# A minibinder at the tryptophan site of a lysozyme inhibitor domain

A tryptophan, with its broad indole ring, sits on a β-strand of the target, a C-type lysozyme inhibitor domain-containing protein from Burkholderiales. An 88-residue helical minibinder was varied against this protein in steps, each made on the best design so far. Every structure and binding outcome here was computed, not measured.

Target sequence: MAWVGAALWASQVHAATQMVTLSCAVAYMPERSTWVREVQIDWDRKTIRAVRIDGLAPYSYSVNPQGLSTAIDNERIQLDLNQAQWSSDFRGLASGRGRCDVVAPS

Starting binder sequence: MSNLKRLQALFLDFVASLAMLLYFRRHPKLIKKQFEKVKKLLSEEAARLVKEEYDAAEEVLKDPSEENIEKLEKAFEKVRKYWREKNQ

The predicted pose of the binder on its target:
Amino acid sequence: MAWVGAALWASQVHAATQMVTLSCAVAYMPERSTWVREVQIDWDRKTIRAVRIDGLAPYSYSVNPQGLSTAIDNERIQLDLNQAQWSSDFRGLASGRGRCDVVAPS
Amino acid sequence: MSNLKRLQALFLDFVASLAMLLYFRRHPKLIKKQFEKVKKLLSEEAARLVKEEYDAAEEVLKDPSEENIEKLEKAFEKVRKYWREKNQ
Repeated sequence: MAWVGAALWASQVHAATQMVTLSCAVAYMPERSTWVREVQIDWDRKTIRAVRIDGLAPYSYSVNPQGLSTAIDNERIQLDLNQAQWSSDFRGLASGRGRCDVVAPS
Repeated sequence: MSNLKRLQALFLDFVASLAMLLYFRRHPKLIKKQFEKVKKLLSEEAARLVKEEYDAAEEVLKDPSEENIEKLEKAFEKVRKYWREKNQ
């Protein structure tokens, strides 16, 4: 039972990703508040490998041709990565709509 | 008791904002980062009101006293009144 390869495989996976940060200005209704939400996406040219919302990892996310869907706590989030748009929902009590911009690395 | 009822009333009217406070309780430095991001989207007047809101939120996270909750309620109302008058 020689599985030294699992450790090597994990190292190679980390070296192949690029992190993209999106800054989304989201307006919430009906309360009329505005919050900037930060989305960090690690990908390897073809595949999204990790997602963080405001620095927090969701339990899961789903990828589709236009973007991704995820949830964190009580907010369901859909990102249209082609049109750079955010839509979200707090279980029918509030909804968010916004635009996202790619943030240049410092 | 009255602090709980005040938070419940705020929660019903400001669901997303209170959810953000709960998110930031785990990451208190993010409130300051959030303000710097939002400031770029706002006029100078709106930015001052939002800063008051973020400062008050930080105080409630440190100490959820009646005084700090009232300060946050007032800060929320100032921002909502500003937007109501500006665009509606």

Residues belong to the binder unless they are marked as the target's.

## The central helices and helix 5

Step 1 combined Y23F in helix 2 with K37G/V38I in helix 3. The starting design could not be placed reliably on the target, so the old residues had no known partners. Our model estimated that the mutations diminished binding, and they were dropped. The variant's placement was also uncertain. It had lost a hydroxyl and a positive charge and gained a helix-weakening glycine, but these effects could not be separated.

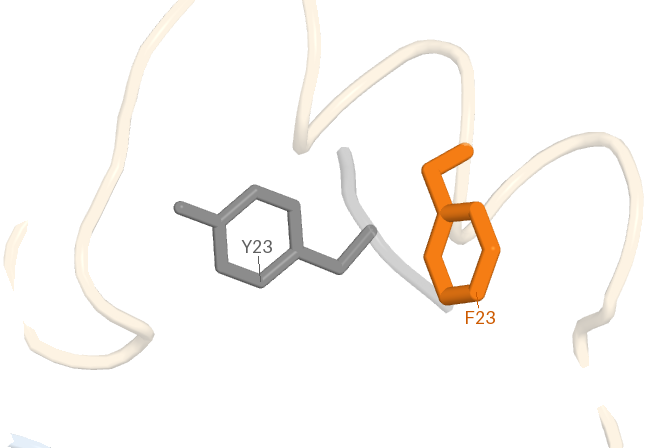
Y23F, with the old side chain gray and the new one orange; target residues, blue in close-ups, are too distant to appear here. In every panel, a dashed line is a polar contact in that particular model; a bond that most other predictions lack is treated as absent in the text.

Step 2, R84E, reversed a charge in helix 5, again with no known contacts to start from. In simulations of the complex, the variant was predicted to bind less favorably than the starting design. It had no dependable pose to explain why.

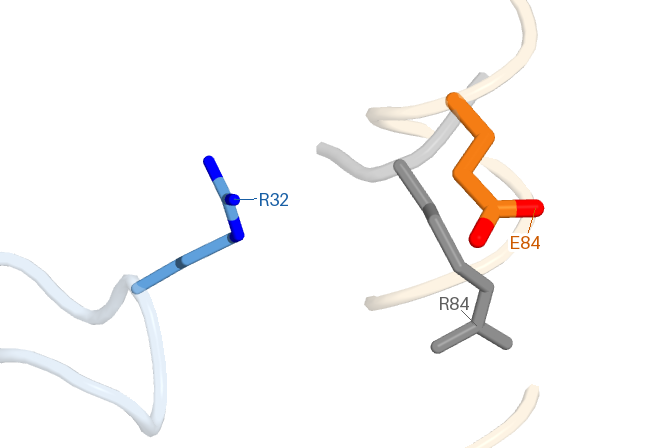
R84E beside target R32.

Step 3 changed Y23 alone, replacing its ring with a short, branched side chain in Y23V. This sequence was predicted to bind the target more loosely. No contacts could be assigned, although valine's shorter reach and modest helix propensity were both plausible costs.

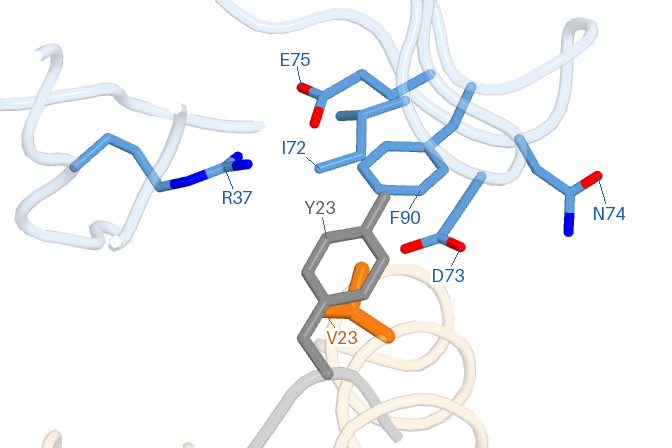
Y23V with target R37, I72, D73, E75 and F90.

Step 4, M20V, put valine about a turn earlier in helix 2, in place of a flexible methionine with undetermined partners. The variant's computed affinity was lower than that of the start. Its position remained unresolved, but the result suggested that side-chain length mattered here.

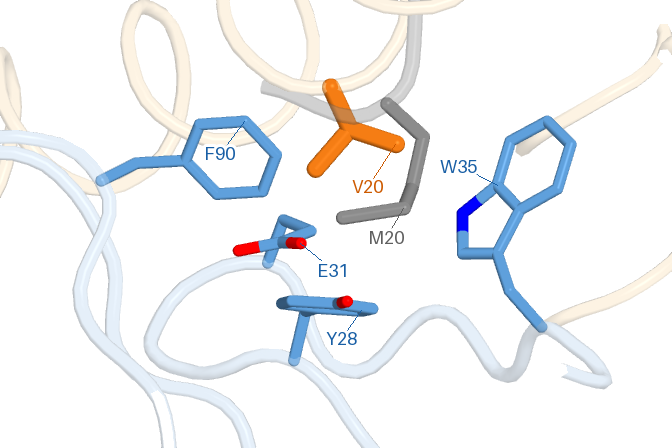
M20V among target Y28, E31, W35 and F90.

## Helix 1

Step 5, L12R, exchanged a hydrophobic side chain in helix 1, also without known partners, for a charged one. The model estimated that this boosted binding, and L12R was carried forward. The binder could now be placed on the target, yet R12 made no consistent contact with it. The interface therefore did not explain the gain, which may have come indirectly from a change in the binder's own surface or fold.

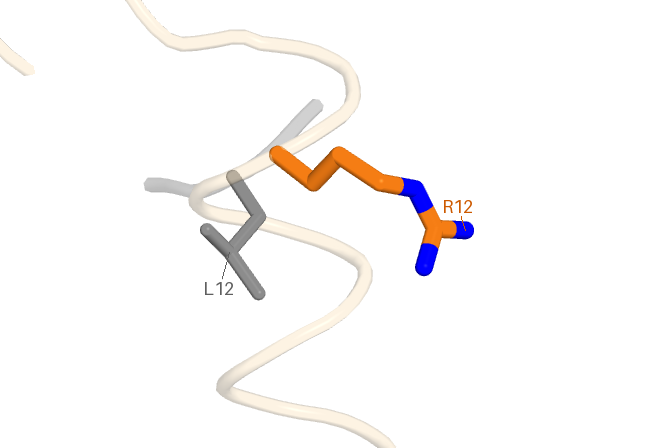
L12R, with no target residue near enough to be drawn.

## Across the target's strands and neighboring loops

Step 6 introduced L21P/H27L/K81R. L21 in helix 2 had rested against target W35 and the loop residue H27 against target L56, while K81 in helix 5 had no regular partner. The modelled variant bound far less favorably than the best design so far and had no reliable pose. Proline lacks the amide hydrogen needed within a helix, which made L21P a reasonable suspect, though it was not tested alone.

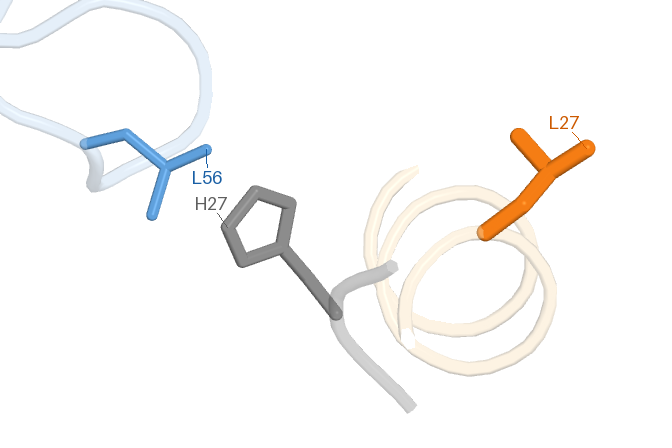
H27L near target L56, with the variant overlaid on the earlier pose.

Step 7, A19I/R26K/Q34V, altered different kinds of interaction together. In helix 2, A19 had touched target F90 and R26 had formed a salt bridge with target D73. In helix 3, Q34 had lain against target W35 and V36, hydrogen-bonding to the latter's backbone. The new sequence was predicted to bind much more loosely, and its placement became uncertain. Crowding by isoleucine, lysine's shorter reach or the loss of glutamine's amide could each have contributed.

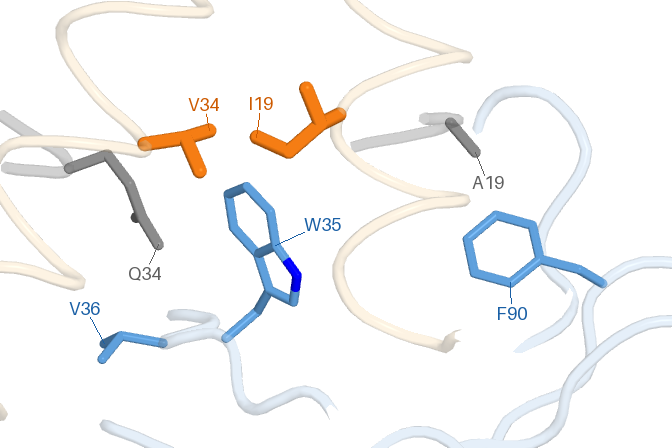
Q34V and A19I with target W35, V36 and F90, overlaid on the earlier pose.

Step 8, W83E, replaced a helix 5 tryptophan that had covered target S33 and T34. Computed affinity fell far below that of the best design so far, and no clear binding arrangement remained. A small, charged glutamate was probably a poor substitute for a broad ring, whether against the target's strand or among the binder's own helices.

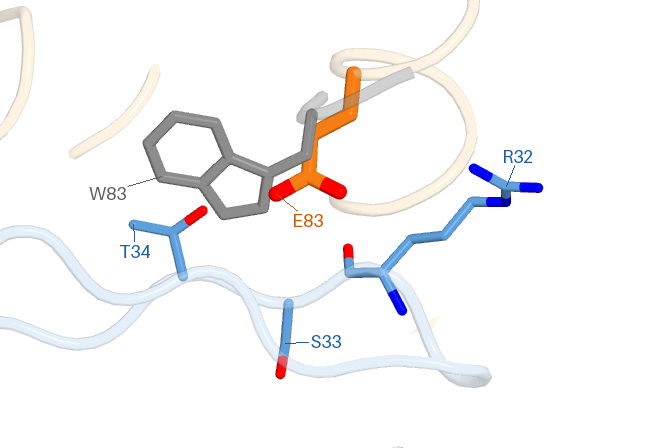
W83E beside target R32, S33 and T34, overlaid on the earlier pose.

## Helix 2 beside target E31 and W35

Step 9, S17R, enlarged a helix 2 serine that had hydrogen-bonded to target E31 and S33, with its backbone also bonding to that glutamate. Our model estimated that binding was greatly diminished. The variant could not be positioned with confidence. With these neighboring residues, arginine apparently could not take over serine's short-range polar interactions.

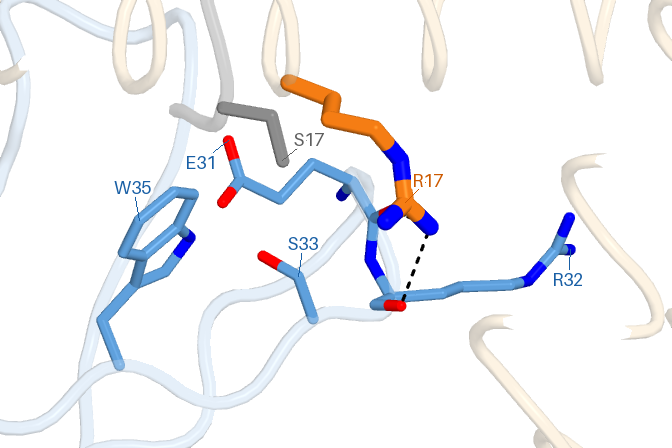
S17R with target E31, R32, S33 and W35.

Step 10 changed successive turns of helix 2 with S17N/M20A/Y23I. Beyond the serine's hydrogen bonds, M20 had packed against target W35 and R37, while Y23 had contacted target D54, L56 and I72 and hydrogen-bonded to the aspartate. In simulations, this variant was predicted to bind far less favorably than the best design so far. It had no trustworthy pose, perhaps because so much packing surface was removed from one face of the helix.

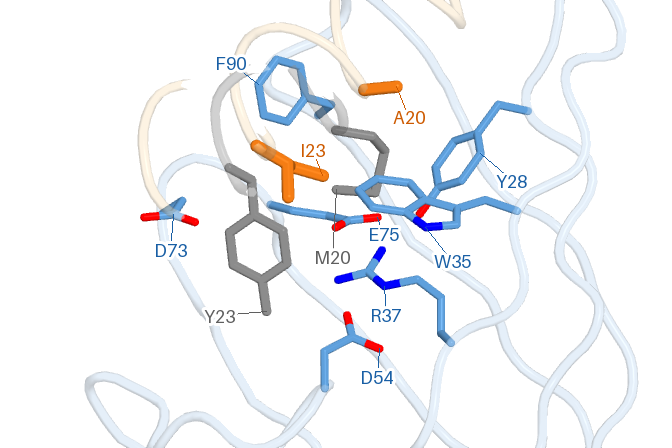
Y23I and M20A with target residues including W35, R37 and D54.

Step 11 made D13A/V15P/S17R around the junction of helices 1 and 2. D13 had only grazed target E31. V15 had made a backbone hydrogen bond to that residue and leaned on target L93 and A94, and S17 had bonded to target E31 and S33. The sequence was predicted to bind much more tightly, and all three mutations were kept.

The binder shifted on the target. A13 still just brushed target E31, P15 met target P30 and L93, and R17 hydrogen-bonded to the backbone of target E31 and R32. In the move, M20 lost contact with target R37, L21 with target W35, and Y23 with target L56. Proline is often comfortable at the start of a helix, and it may have helped set an orientation that accommodated arginine. No single mutation could take the credit, but comparison with step 9 showed that the outcome with R17 depended on its neighbors.

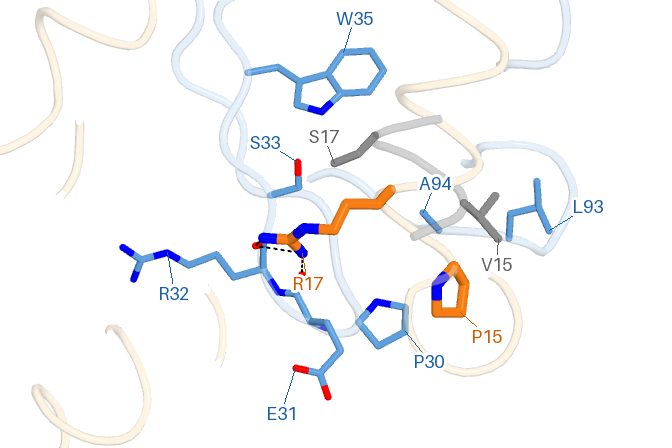
S17R and V15P with target P30, E31, R32, S33, W35, L93 and A94.

Step 12, M20A, trimmed the methionine that still lay against target W35. The variant's expected affinity was far lower than that of the best design so far. A20 continued to touch the ring, but a methyl group presumably covered much less of it. Together with M20V, this pointed to a need for a long hydrophobic side chain. A contact can persist while losing much of its value.

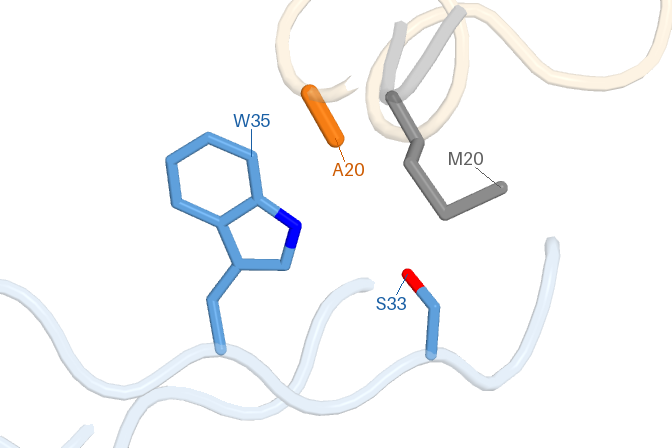
M20A beside target S33 and W35.

Step 13, A16K, lengthened a helix 2 residue that had touched target Y28. The model estimated that binding improved, and K16 joined the best design so far. The lysine kept that contact, formed a salt bridge with target E75 and made a backbone hydrogen bond to target E31. Nearby, F11 gained packing against target F90 and R91, and P15 gained a contact with target E31 as F14 lost one. K16 also approached the positive charge of target R37, but the new interactions probably outweighed any repulsion.

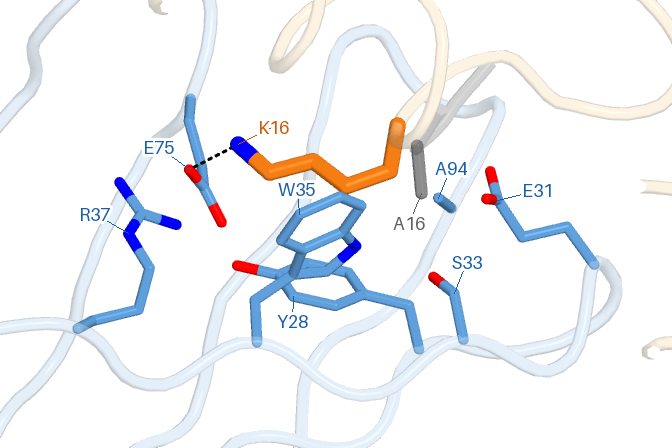
A16K with target residues including Y28, E31, R37 and E75.

## The two ends of helix 2

Step 14, H27R, changed the loop after helix 2, where histidine now made only glancing contact with target L56. In the simulated complex, the variant's predicted binding was far less favorable than that of the best design so far, and its pose was no longer well defined. So slight a contact did not explain so large a loss. An effect on the loop's shape was one possibility.

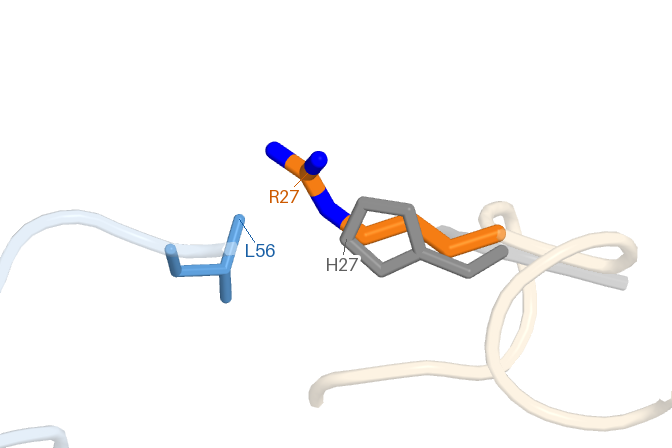
H27R near target L56.

Step 15, R17N, shortened the arginine near the other end of the helix. R17 had formed a salt bridge with target E31, hydrogen-bonded to the backbone of target E31 and R32, and stretched across target S33 and W35. The sequence containing N17 was predicted to bind more loosely, so arginine stayed.

Asparagine preserved the hydrogen bond from its own backbone to target E31 and made others to target S33 and W35. V38 also gained contact with target V36, and R80 with target E31 and R32. These additions apparently did not compensate for arginine's charge and reach.

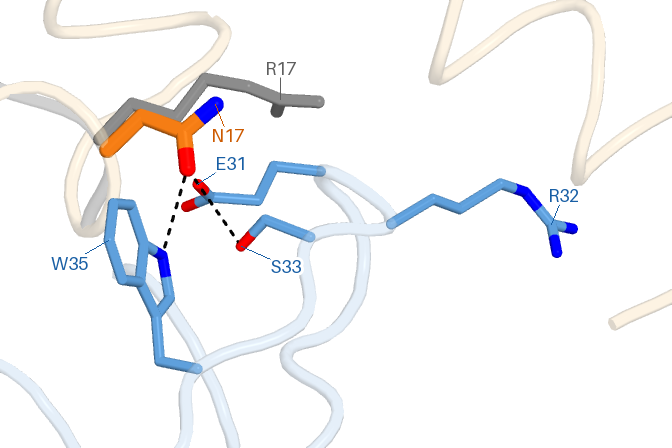
R17N with target E31, R32, S33 and W35.

## Helix 3 and its neighbors

Step 16, Q34A, removed the glutamine that had packed against target W35 and V36 and hydrogen-bonded to the valine's backbone. Computed affinity was much lower than for the best design so far, and the binder's placement became unreliable. Because this mutation came alone, it showed the importance of position 34 directly. A glutamine amide can satisfy exposed backbone groups on a strand, and alanine likely gave up both that bond and the surrounding packing.

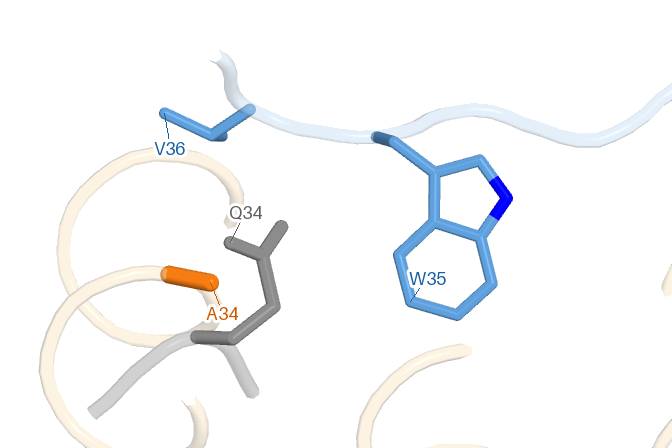
Q34A beside target W35 and V36.

Step 17 introduced K37R/L41F/Y54A. In helix 3, K37 had lain across target V36 and paired with target E38, and L41 had touched target A25. Y54 in helix 4 had packed against target W35. Our model estimated a large drop in binding, with no dependable pose. Removing the tyrosine ring may have uncovered part of the tryptophan, although the bulkier helix 3 residues could also have fitted poorly.

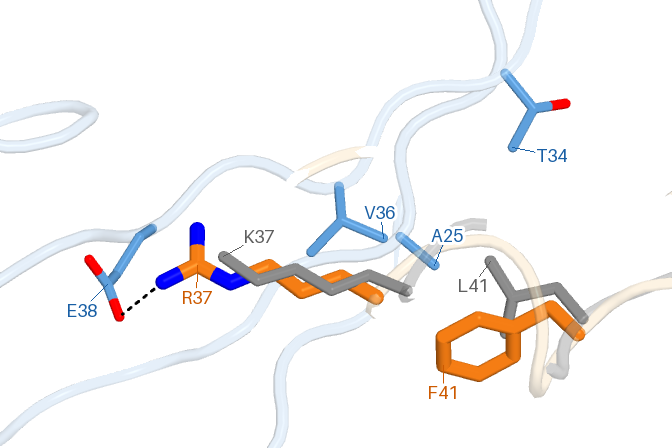
K37R and L41F with target A25, T34, V36 and E38.

Step 18 made P15W/K16V/Q34F. P15 had nestled against target E31, F90 and L93, K16 had engaged target Y28 and E75, and Q34 had bonded to the backbone of target V36. The modelled variant bound far less favorably than the best design so far and could not be placed reliably. Valine could not supply the salt bridge, nor phenylalanine the side-chain hydrogen bond, and tryptophan may have been too large. Their individual costs remained unknown.

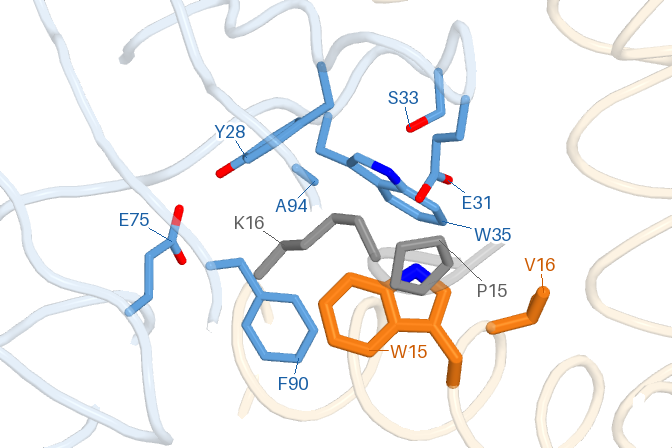
K16V and P15W with target residues including Y28, E31, E75 and F90, overlaid on the earlier pose.

## The whole interface

The best design overall came from step 13 and carried L12R/D13A/V15P/A16K/S17R. It was predicted to bind far better than the start, with a confidently modelled interface.

Final binder sequence: MSNLKRLQALFRAFPKRLAMLLYFRRHPKLIKKQFEKVKKLLSEEAARLVKEEYDAAEEVLKDPSEENIEKLEKAFEKVRKYWREKNQ

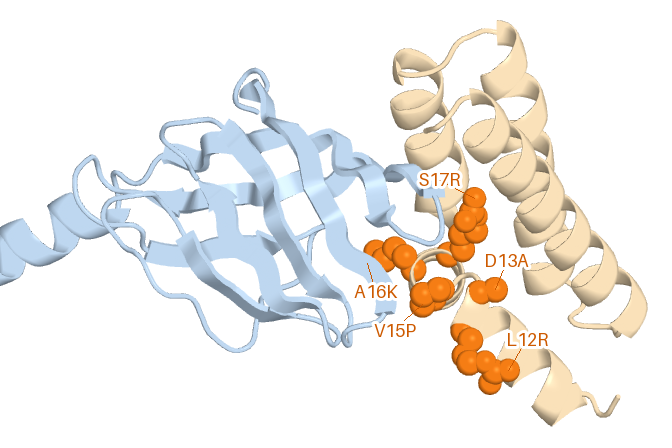
The final complex, with the target pale blue, the binder pale orange and side chains that differ from the start shown as orange spheres.

The predictions favored a binder that surrounded target W35, here with R17, M20, F24, Q34 and Y54. Single mutations supported a long hydrophobic side chain at position 20 and a residue at 34 able to hydrogen-bond to the target's strand. They also favored keeping the aromatic Y23 and W83, which finally lay against target D54 and L56, and target R32, respectively. F11, P15 and A19 covered the hydrophobic patch around target F90 and L93, though none was tested alone.

Positive charge was favored where it could reach an acidic partner: K16 with target E75, and R17 with target E31, the latter only in designs that also had A13 and P15. R26 and K37 paired similarly with target D73 and E38, but their separate contributions were not established. Charge matching was not a complete guide, since R84E fared worse in the starting design even though R84 ended up near target R32. The preferences for R12 and H27 likewise had no clear explanation in the contacts.

The predictions argued against shrinking the side chains around target W35, giving up the amide at position 34, or replacing the rings at 23 and 83 with smaller groups. More tentatively, they favored proline at the start of helix 2 and disfavored it in the middle.